# Substitutions in a minibinder against a DUF3168 domain-containing protein from Actinoplanes

Target sequence: MDYSAIAAGLAAAAAGCTYPGPDGTPRHLLAHGWAPEHVDPPSFEVGEIAIDGDQSFSDDTGSAIETGLITCRVYVARSGAAEAAHELLRLLLRSHGPSSIKAALEADRTLGGVVDALVVERRTGYGMYDVAGVTYYGARFEVRVWGRSG

Starting binder sequence: QRYGKRDKLPSSLNVELDGRKMTLTPNLILFFLTLARNNGVIDEDVFEDDDDDFDEEEDEEVEFDYSEEEIKAILKKNTPHIIAYMEKLLSQ

The two are predicted to dock like this:
Amino acid sequence: MDYSAIAAGLAAAAAGCTYPGPDGTPRHLLAHGWAPEHVDPPSFEVGEIAIDGDQSFSDDTGSAIETGLITCRVYVARSGAAEAAHELLRLLLRSHGPSSIKAALEADRTLGGVVDALVVERRTGYGMYDVAGVTYYGARFEVRVWGRSG
Amino acid sequence: QRYGKRDKLPSSLNVELDGRKMTLTPNLILFFLTLARNNGVIDEDVFEDDDDDFDEEEDEEVEFDYSEEEIKAILKKNTPHIIAYMEKLLSQ
């Protein structure tokens, strides 16, 4: 699988997620296919990639399904009322709706053909994150992908 | 460290689809169930056992509650897509 294209595809998919801006007008989630040095919350980033190796479903030679686990992160600002920040983070962590990062990531079932399937396997790590000396509320998304071994 | 798979997935599942025998690992079972969801064979929210109320101390992970026979039935219903995928995979 092309993991560079996967990271870019996940960021593009996450950018389809919307949240209510300060005036109530929907805004698109800022998303990066990498972990930027500076966070501009609310934002999404693709982080660590773990490859679980080739898997076969037959005794035939040359057949393989590769699987990977991609850790992504979302951040929201701690500034302002803490309740509002937690409400936004919980909204982004829902399973469904226009603000669900999971739903946005899974909307294109193949990331434009870069993978054969994907699923957000786990949403975890709700808490505080320190990025370059600044603390944010955030969470992690563990995204499982499958594709043909190259 | 958790993959979000349930511990109850069979460690090995023997299945025959359109005369083709295969043995599936838990990751391959999850893959074929994900394909079945993608192809409309099962509902999208079947993988979820949450009430959409995420809080600070809870993880949410892919969950389902299928017997081995129910998994086989789903895979059998999705057989045309599975066979097409396998043919494409083997041709490379």

All structures and changes in binding described here are computed predictions, not experimental observations.

## 1. R37T and E61D

The candidate carrying R37T and E61D comes out far behind the starting design in the prediction. In the binder's first helix, R37 forms a salt bridge with target E106 and a hydrogen bond to the target L118 backbone, despite the nearby positive charges of K102 and R109. The short threonine makes no lasting contact. Loop residue D61 stays against target R122 and adds a salt bridge, so losing the arginine is the likelier cause. The starting design remains the reference.

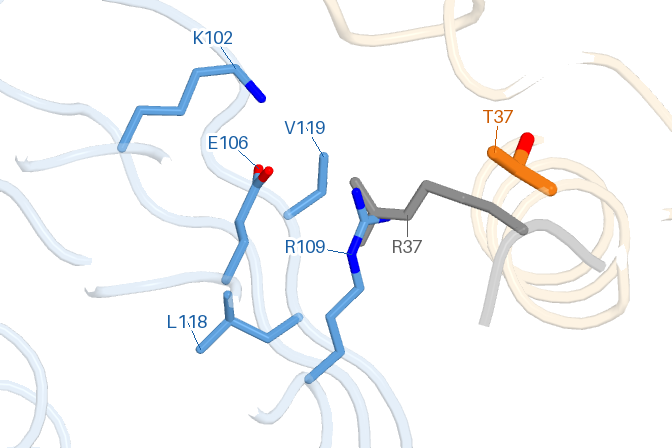
R37T near target K102, E106, R109 and L118, with the old side chain gray, the new one orange and target residues blue. Only one of the repeated predictions is pictured each time, with dashes for its possible hydrogen bonds; the text follows the consensus of the predictions, so the two can differ.

## 2. Y3V and L90M

Y3V with L90M leaves the ranking essentially unchanged. Neither residue at binder position 3 engages the target. In the second helix, L90 grazes target S63, whereas methionine rests against target T61. Elsewhere, one backbone hydrogen bond appears and another disappears, consistent with an even trade. Neither substitution is kept.

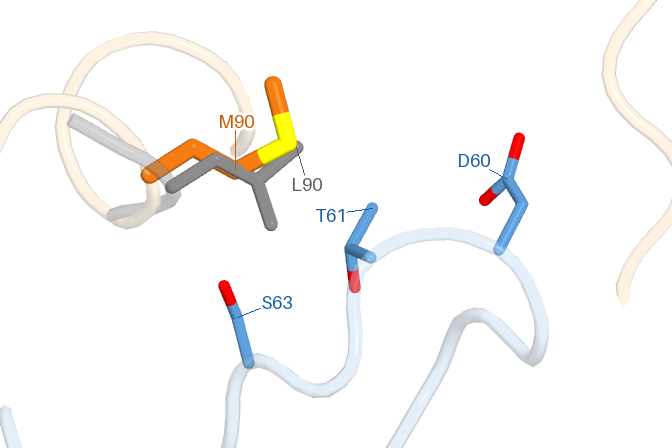
L90M beside target D60, T61 and S63.

## 3. N27I and F31Y

Together, N27I and F31Y are expected to hurt binding. Both lie in the first helix. Isoleucine touches target Q55, T67 and R144 but lacks the backbone hydrogen bond that N27 shares with target W146. Y31 keeps the phenylalanine's contacts with target I65, A117 and W146, while bringing a hydroxyl to a nonpolar patch. Either change could be responsible, and the reference stands.

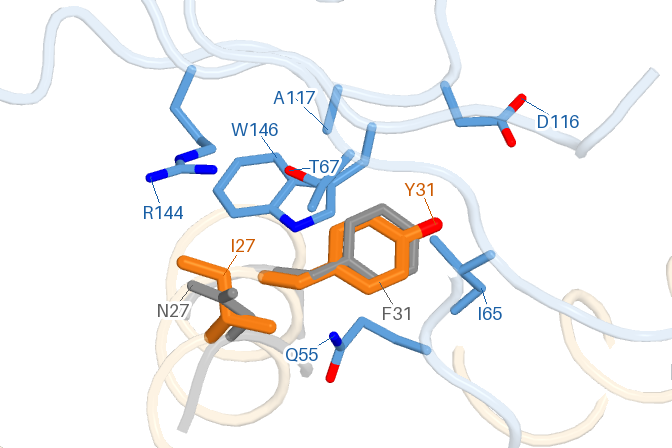
F31Y and N27I among target Q55, I65, T67, A117, R144 and W146.

## 4. N27H, F31A and Y85H

The calculation strongly disfavors N27H, F31A and Y85H in combination. It yields no reliable bound arrangement, so the new contacts are unknown. In the reference, N27 and F31 engage target W146, F31 and second-helix Y85 share target I65, and Y85 also contacts target F57 and hydrogen-bonds to D116. Shrinking both aromatic residues plausibly undermines this hydrophobic cluster. The candidate is set aside.

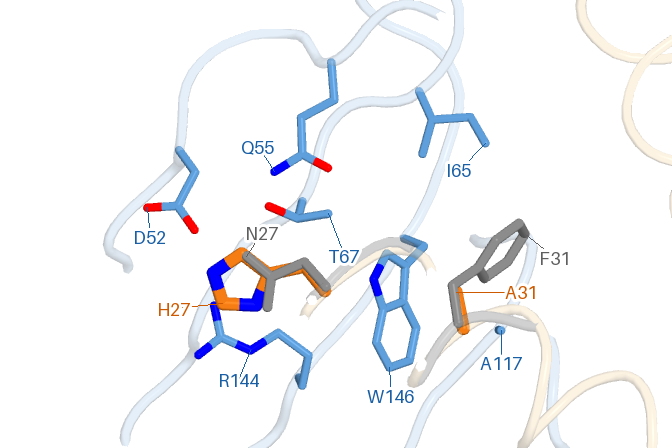
N27H and F31A with target Q55, I65, A117 and W146.

## 5. T34V and I83L

With T34V and I83L, the design ranks better. In the first helix, valine replaces the threonine hydroxyl with a methyl group, retains contact with target W146 and adds V119. A nonpolar side chain of the same size probably suits these hydrophobic neighbors. Binder position 83, in the second helix, has no persistent target contact before or after, although an indirect contribution is possible. Both substitutions enter the reference.

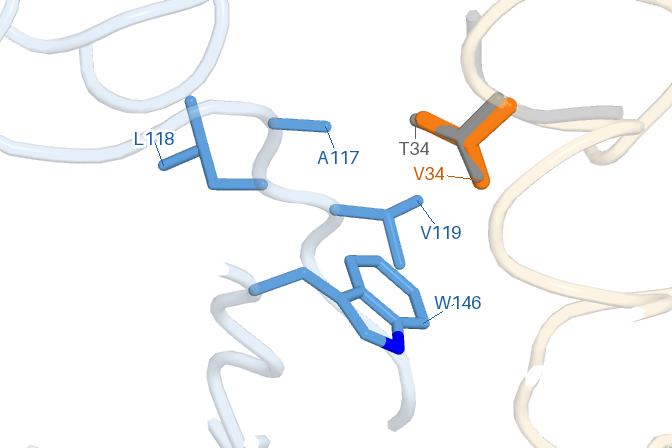
T34V next to target A117, L118, V119 and W146.

## 6. L28I, F54W and E60P

The combination of L28I, F54W and E60P comes out ahead in the prediction. First-helix I28 meets the same target residues as leucine: Q55, F57 and I65. In the binder's long loop, W54 retains contacts with target L93, R123 and Y126, and adds contact and a backbone hydrogen bond with R90. Its larger ring may cover this surface more fully. P60 only brushes target R123, losing the backbone pairing of E60, and binder V62 releases target E121. All three substitutions are carried forward, with their separate effects unresolved.

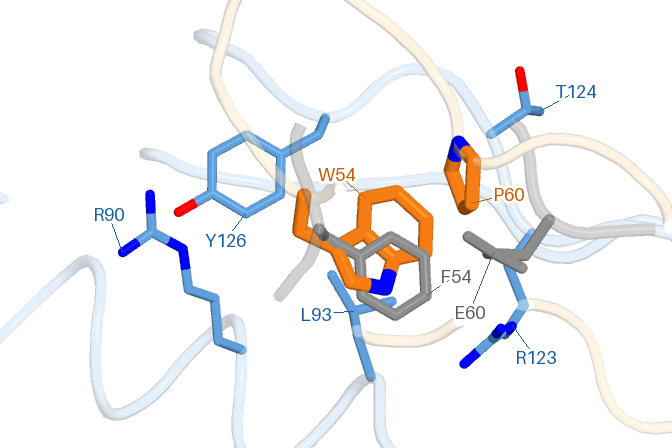
F54W and E60P near target R90, L93, R123 and Y126.

## 7. N38A, E48D and P60D

This candidate, with N38A, E48D and P60D, ranks worse than the reference. First-helix A38 still touches target R109. In the loop, D48 adds a salt bridge to target K102, and D60 restores backbone pairing with target R123 while bridging to its charge. However, binder R37 loses its hydrogen bond to target L118, and binder F47 leaves target V119. These losses may outweigh the new ion pairs. The reference is retained.

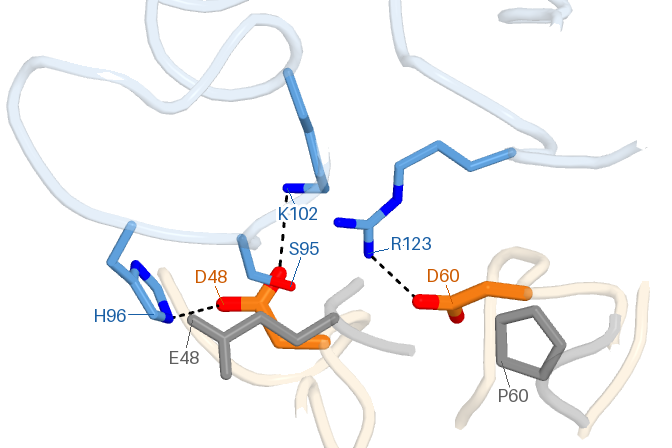
E48D and P60D with target S95, H96, K102 and R123.

## 8. K5P and L89F

K5P and L89F make no appreciable difference to predicted binding. Near the binder's N terminus, proline sits against target E121, which lysine only skims. Second-helix F89 keeps the leucine's contacts with target S63, I65 and R148, adding A64 and a backbone hydrogen bond to R148. The larger ring seems tolerated, but binder R37 again loses its bond to target L118. Neither change is adopted.

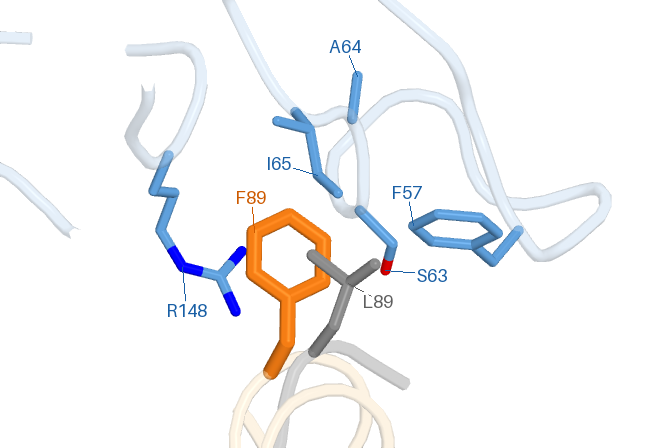
L89F beside target F57, S63, A64, I65 and R148.

## 9. L35M, R37E and D59L

Introducing L35M, R37E and D59L is expected to hurt binding substantially. M35 loses the leucine's marginal contact with target D116 and A117. E37 pairs with target R109 but gives up E106 and L118. In the binder loop, L59 lies against target R123, T124 and Y126, without the aspartate's salt bridge to R122 or hydrogen bonds to T124 and G125. The binder also shifts on the target, plausibly because polar anchors are removed in two places. The reference is unchanged.

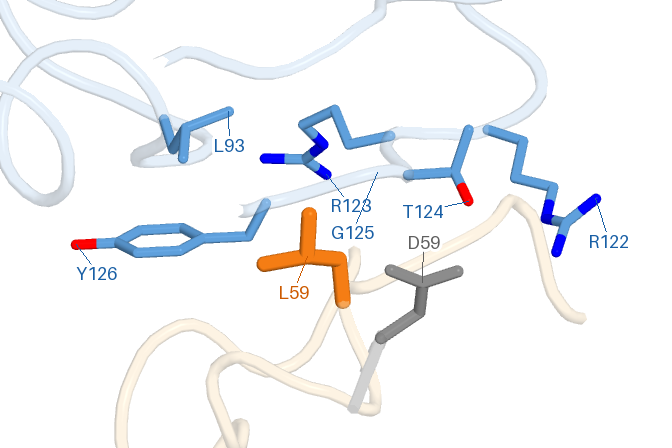
D59L along target R122, R123, T124, G125 and Y126.

## 10. L30V, E44D and E56A

The candidate bearing L30V, E44D and E56A ranks much worse. First-helix V30 retains target W146 but no longer reaches E121, and loop residue A56 loses the glutamate's contact with target Y126. D44 preserves the salt bridge to target R109. The shortening at binder positions 30 and 56 is therefore the more apparent liability. None of the three is kept.

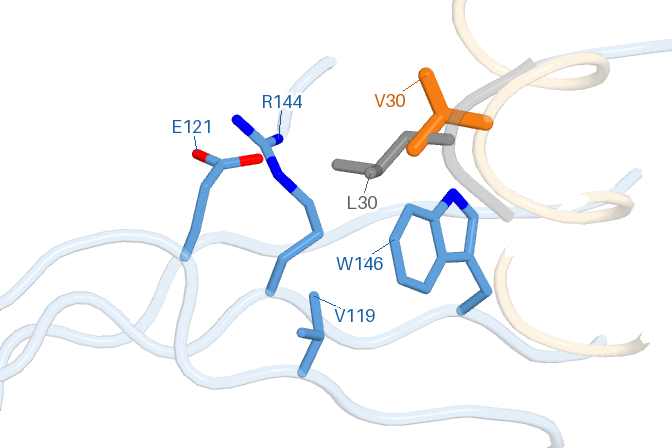
L30V near target V119, E121, R144 and W146.

## 11. E44D and D49W

Pairing E44D with D49W is favored by the calculation. D44 again maintains the salt bridge to target R109. The main structural change is at binder loop position 49, where aspartate makes only glancing contacts. Tryptophan settles among target S95, K102, V120, R122, R123 and F141, with hydrogen bonds to the L93 backbone and, through its own backbone, to S95. The indole probably suits this site because it offers both a hydrogen-bond donor and a broad face for nonpolar groups, including the stems of lysine and arginine. This candidate becomes the reference.

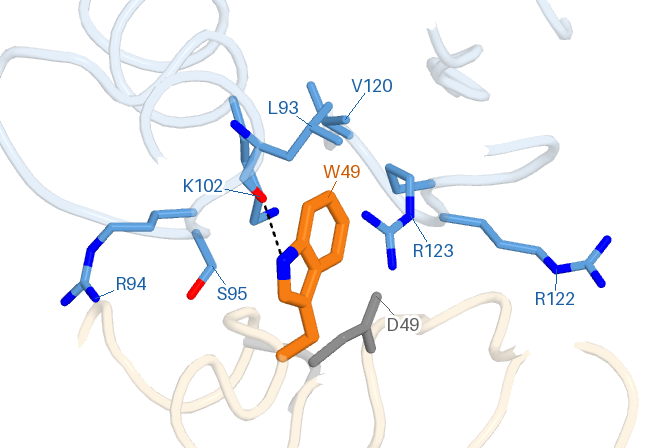
D49W among target L93, S95, K102, V120, R122 and R123.

## 12. T25Y, I28H and R37H

T25Y, I28H and R37H put the design far behind in the prediction. Just before the first helix, T25 hydrogen-bonds to target Q55 through both side chain and backbone, whereas the bulky tyrosine hardly reaches it. H28 bonds to the Q55 backbone but loses target I65. H37 bonds to target R109 in place of E106 and L118, and binder D44 loses its R109 salt bridge. A third replacement of R37 thus accompanies a large decline, although none is tested alone. The reference stays.

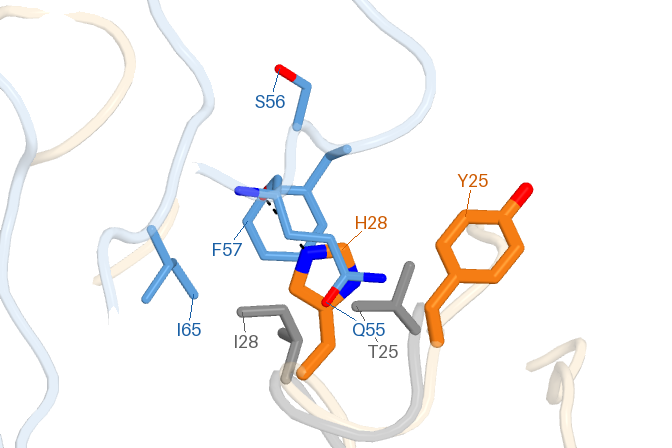
I28H and T25Y beside target Q55, S56, F57 and I65.

## 13. D55S, E56R and E61D

The calculation disfavors the loop substitutions D55S, E56R and E61D. Binder position 55 stays clear of the target. E56 forms a salt bridge with target R90 and leans on Y126, while arginine loses the bridge and most of that contact, perhaps through repulsion by R90. D61 again gains a salt bridge to target R122 without rescuing the candidate. Backbone bonds from binder T23 and T25 to target Q55 also disappear. These changes are discarded.

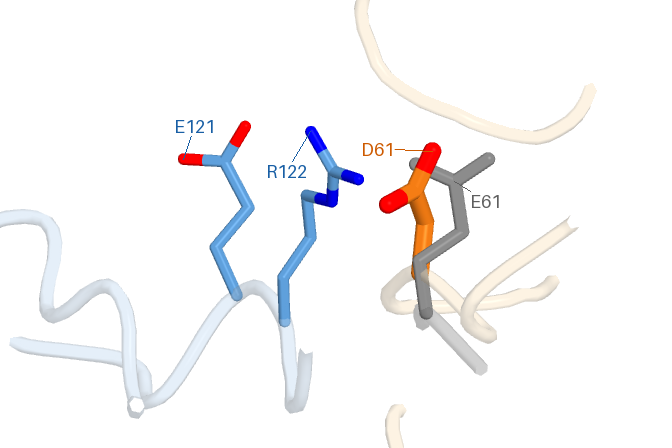
E61D next to target E121 and R122.

## 14. R6D and W49E

With R6D and W49E, the design ranks worse. Binder R6 lies against target R144 despite their like charges, and aspartate loses this contact. E49 only skirts target S95 and R123, vacating the site that tryptophan fills. Its weak engagement resembles that of the original aspartate, suggesting that this site rewards aromatic bulk more than negative charge, though R6D may also contribute. The reference keeps R6 and W49.

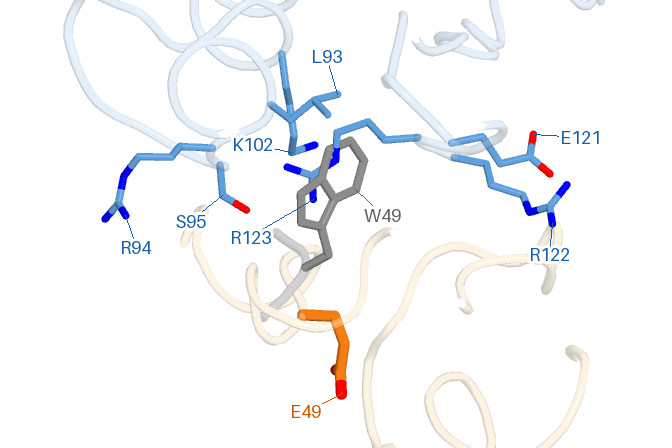
W49E with target L93, S95, K102, R122 and R123.

## 15. N38E and D44E

N38E together with D44E is strongly disfavored in the prediction. First-helix E38 adds a salt bridge to target R109, and loop residue E44 retains one. Two acids may crowd the same arginine, and binder D51 and L89 lose some contacts elsewhere, but the contacts do not clearly explain so large a decline. The reference is not replaced.

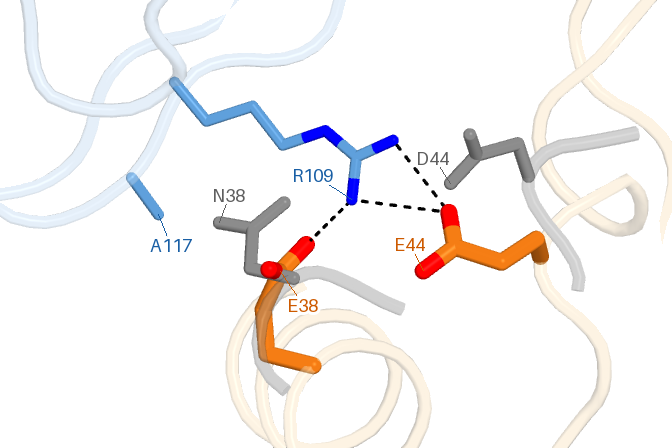
N38E and D44E near target R109 and A117.

## The resulting design and the target's preferences

Candidate 11 is the best overall. It carries L28I, T34V, E44D, D49W, F54W, E60P and I83L, ranks far better than the starting design, and has a confidently modelled interface.

Final binder sequence: QRYGKRDKLPSSLNVELDGRKMTLTPNIILFFLVLARNNGVIDDDVFEWDDDDWDEEEDPEVEFDYSEEEIKAILKKNTPHILAYMEKLLSQ

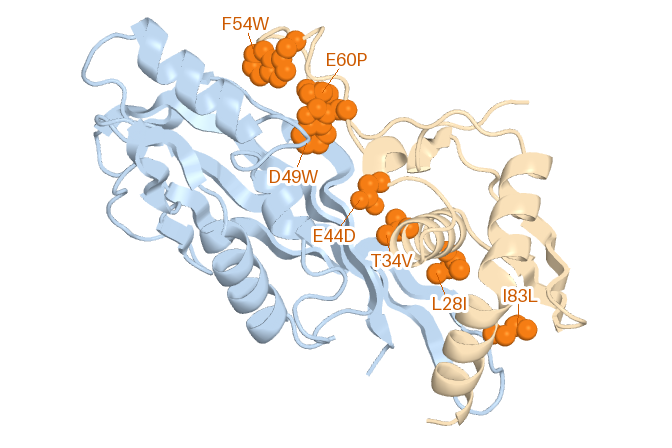
The final complex, with the target pale blue, the binder pale orange and side chains that differ from the start shown as orange spheres.

The predictions favor nonpolar side chains over target F57, I65, A117, V119 and W146, supplied by binder I28, L30, F31, V34 and L89 together with the ring of Y85. In the long loop, they favor tryptophan at position 49, beside target V120 and F141, and accommodate another at 54, against L93 and Y126.

The preferred polar pattern has arginine at binder position 37 reaching target E106 and L118, a small hydrogen-bonding residue at 25 for target Q55, and asparagine at 27 and 38. Acids at binder positions 44, 56 and 59 face target R109, R90 and R122, respectively.

Because substitutions are tested in groups, individual assignments remain inferences. The calculations argue against replacing R37, shrinking the aromatic anchors, placing polar groups in the hydrophobic patch or removing the acids at 56 and 59. Extra salt bridges from positions 38, 48, 60 and 61 appear only in candidates that rank worse, so adding ion pairs is not by itself a dependable route to better predicted binding.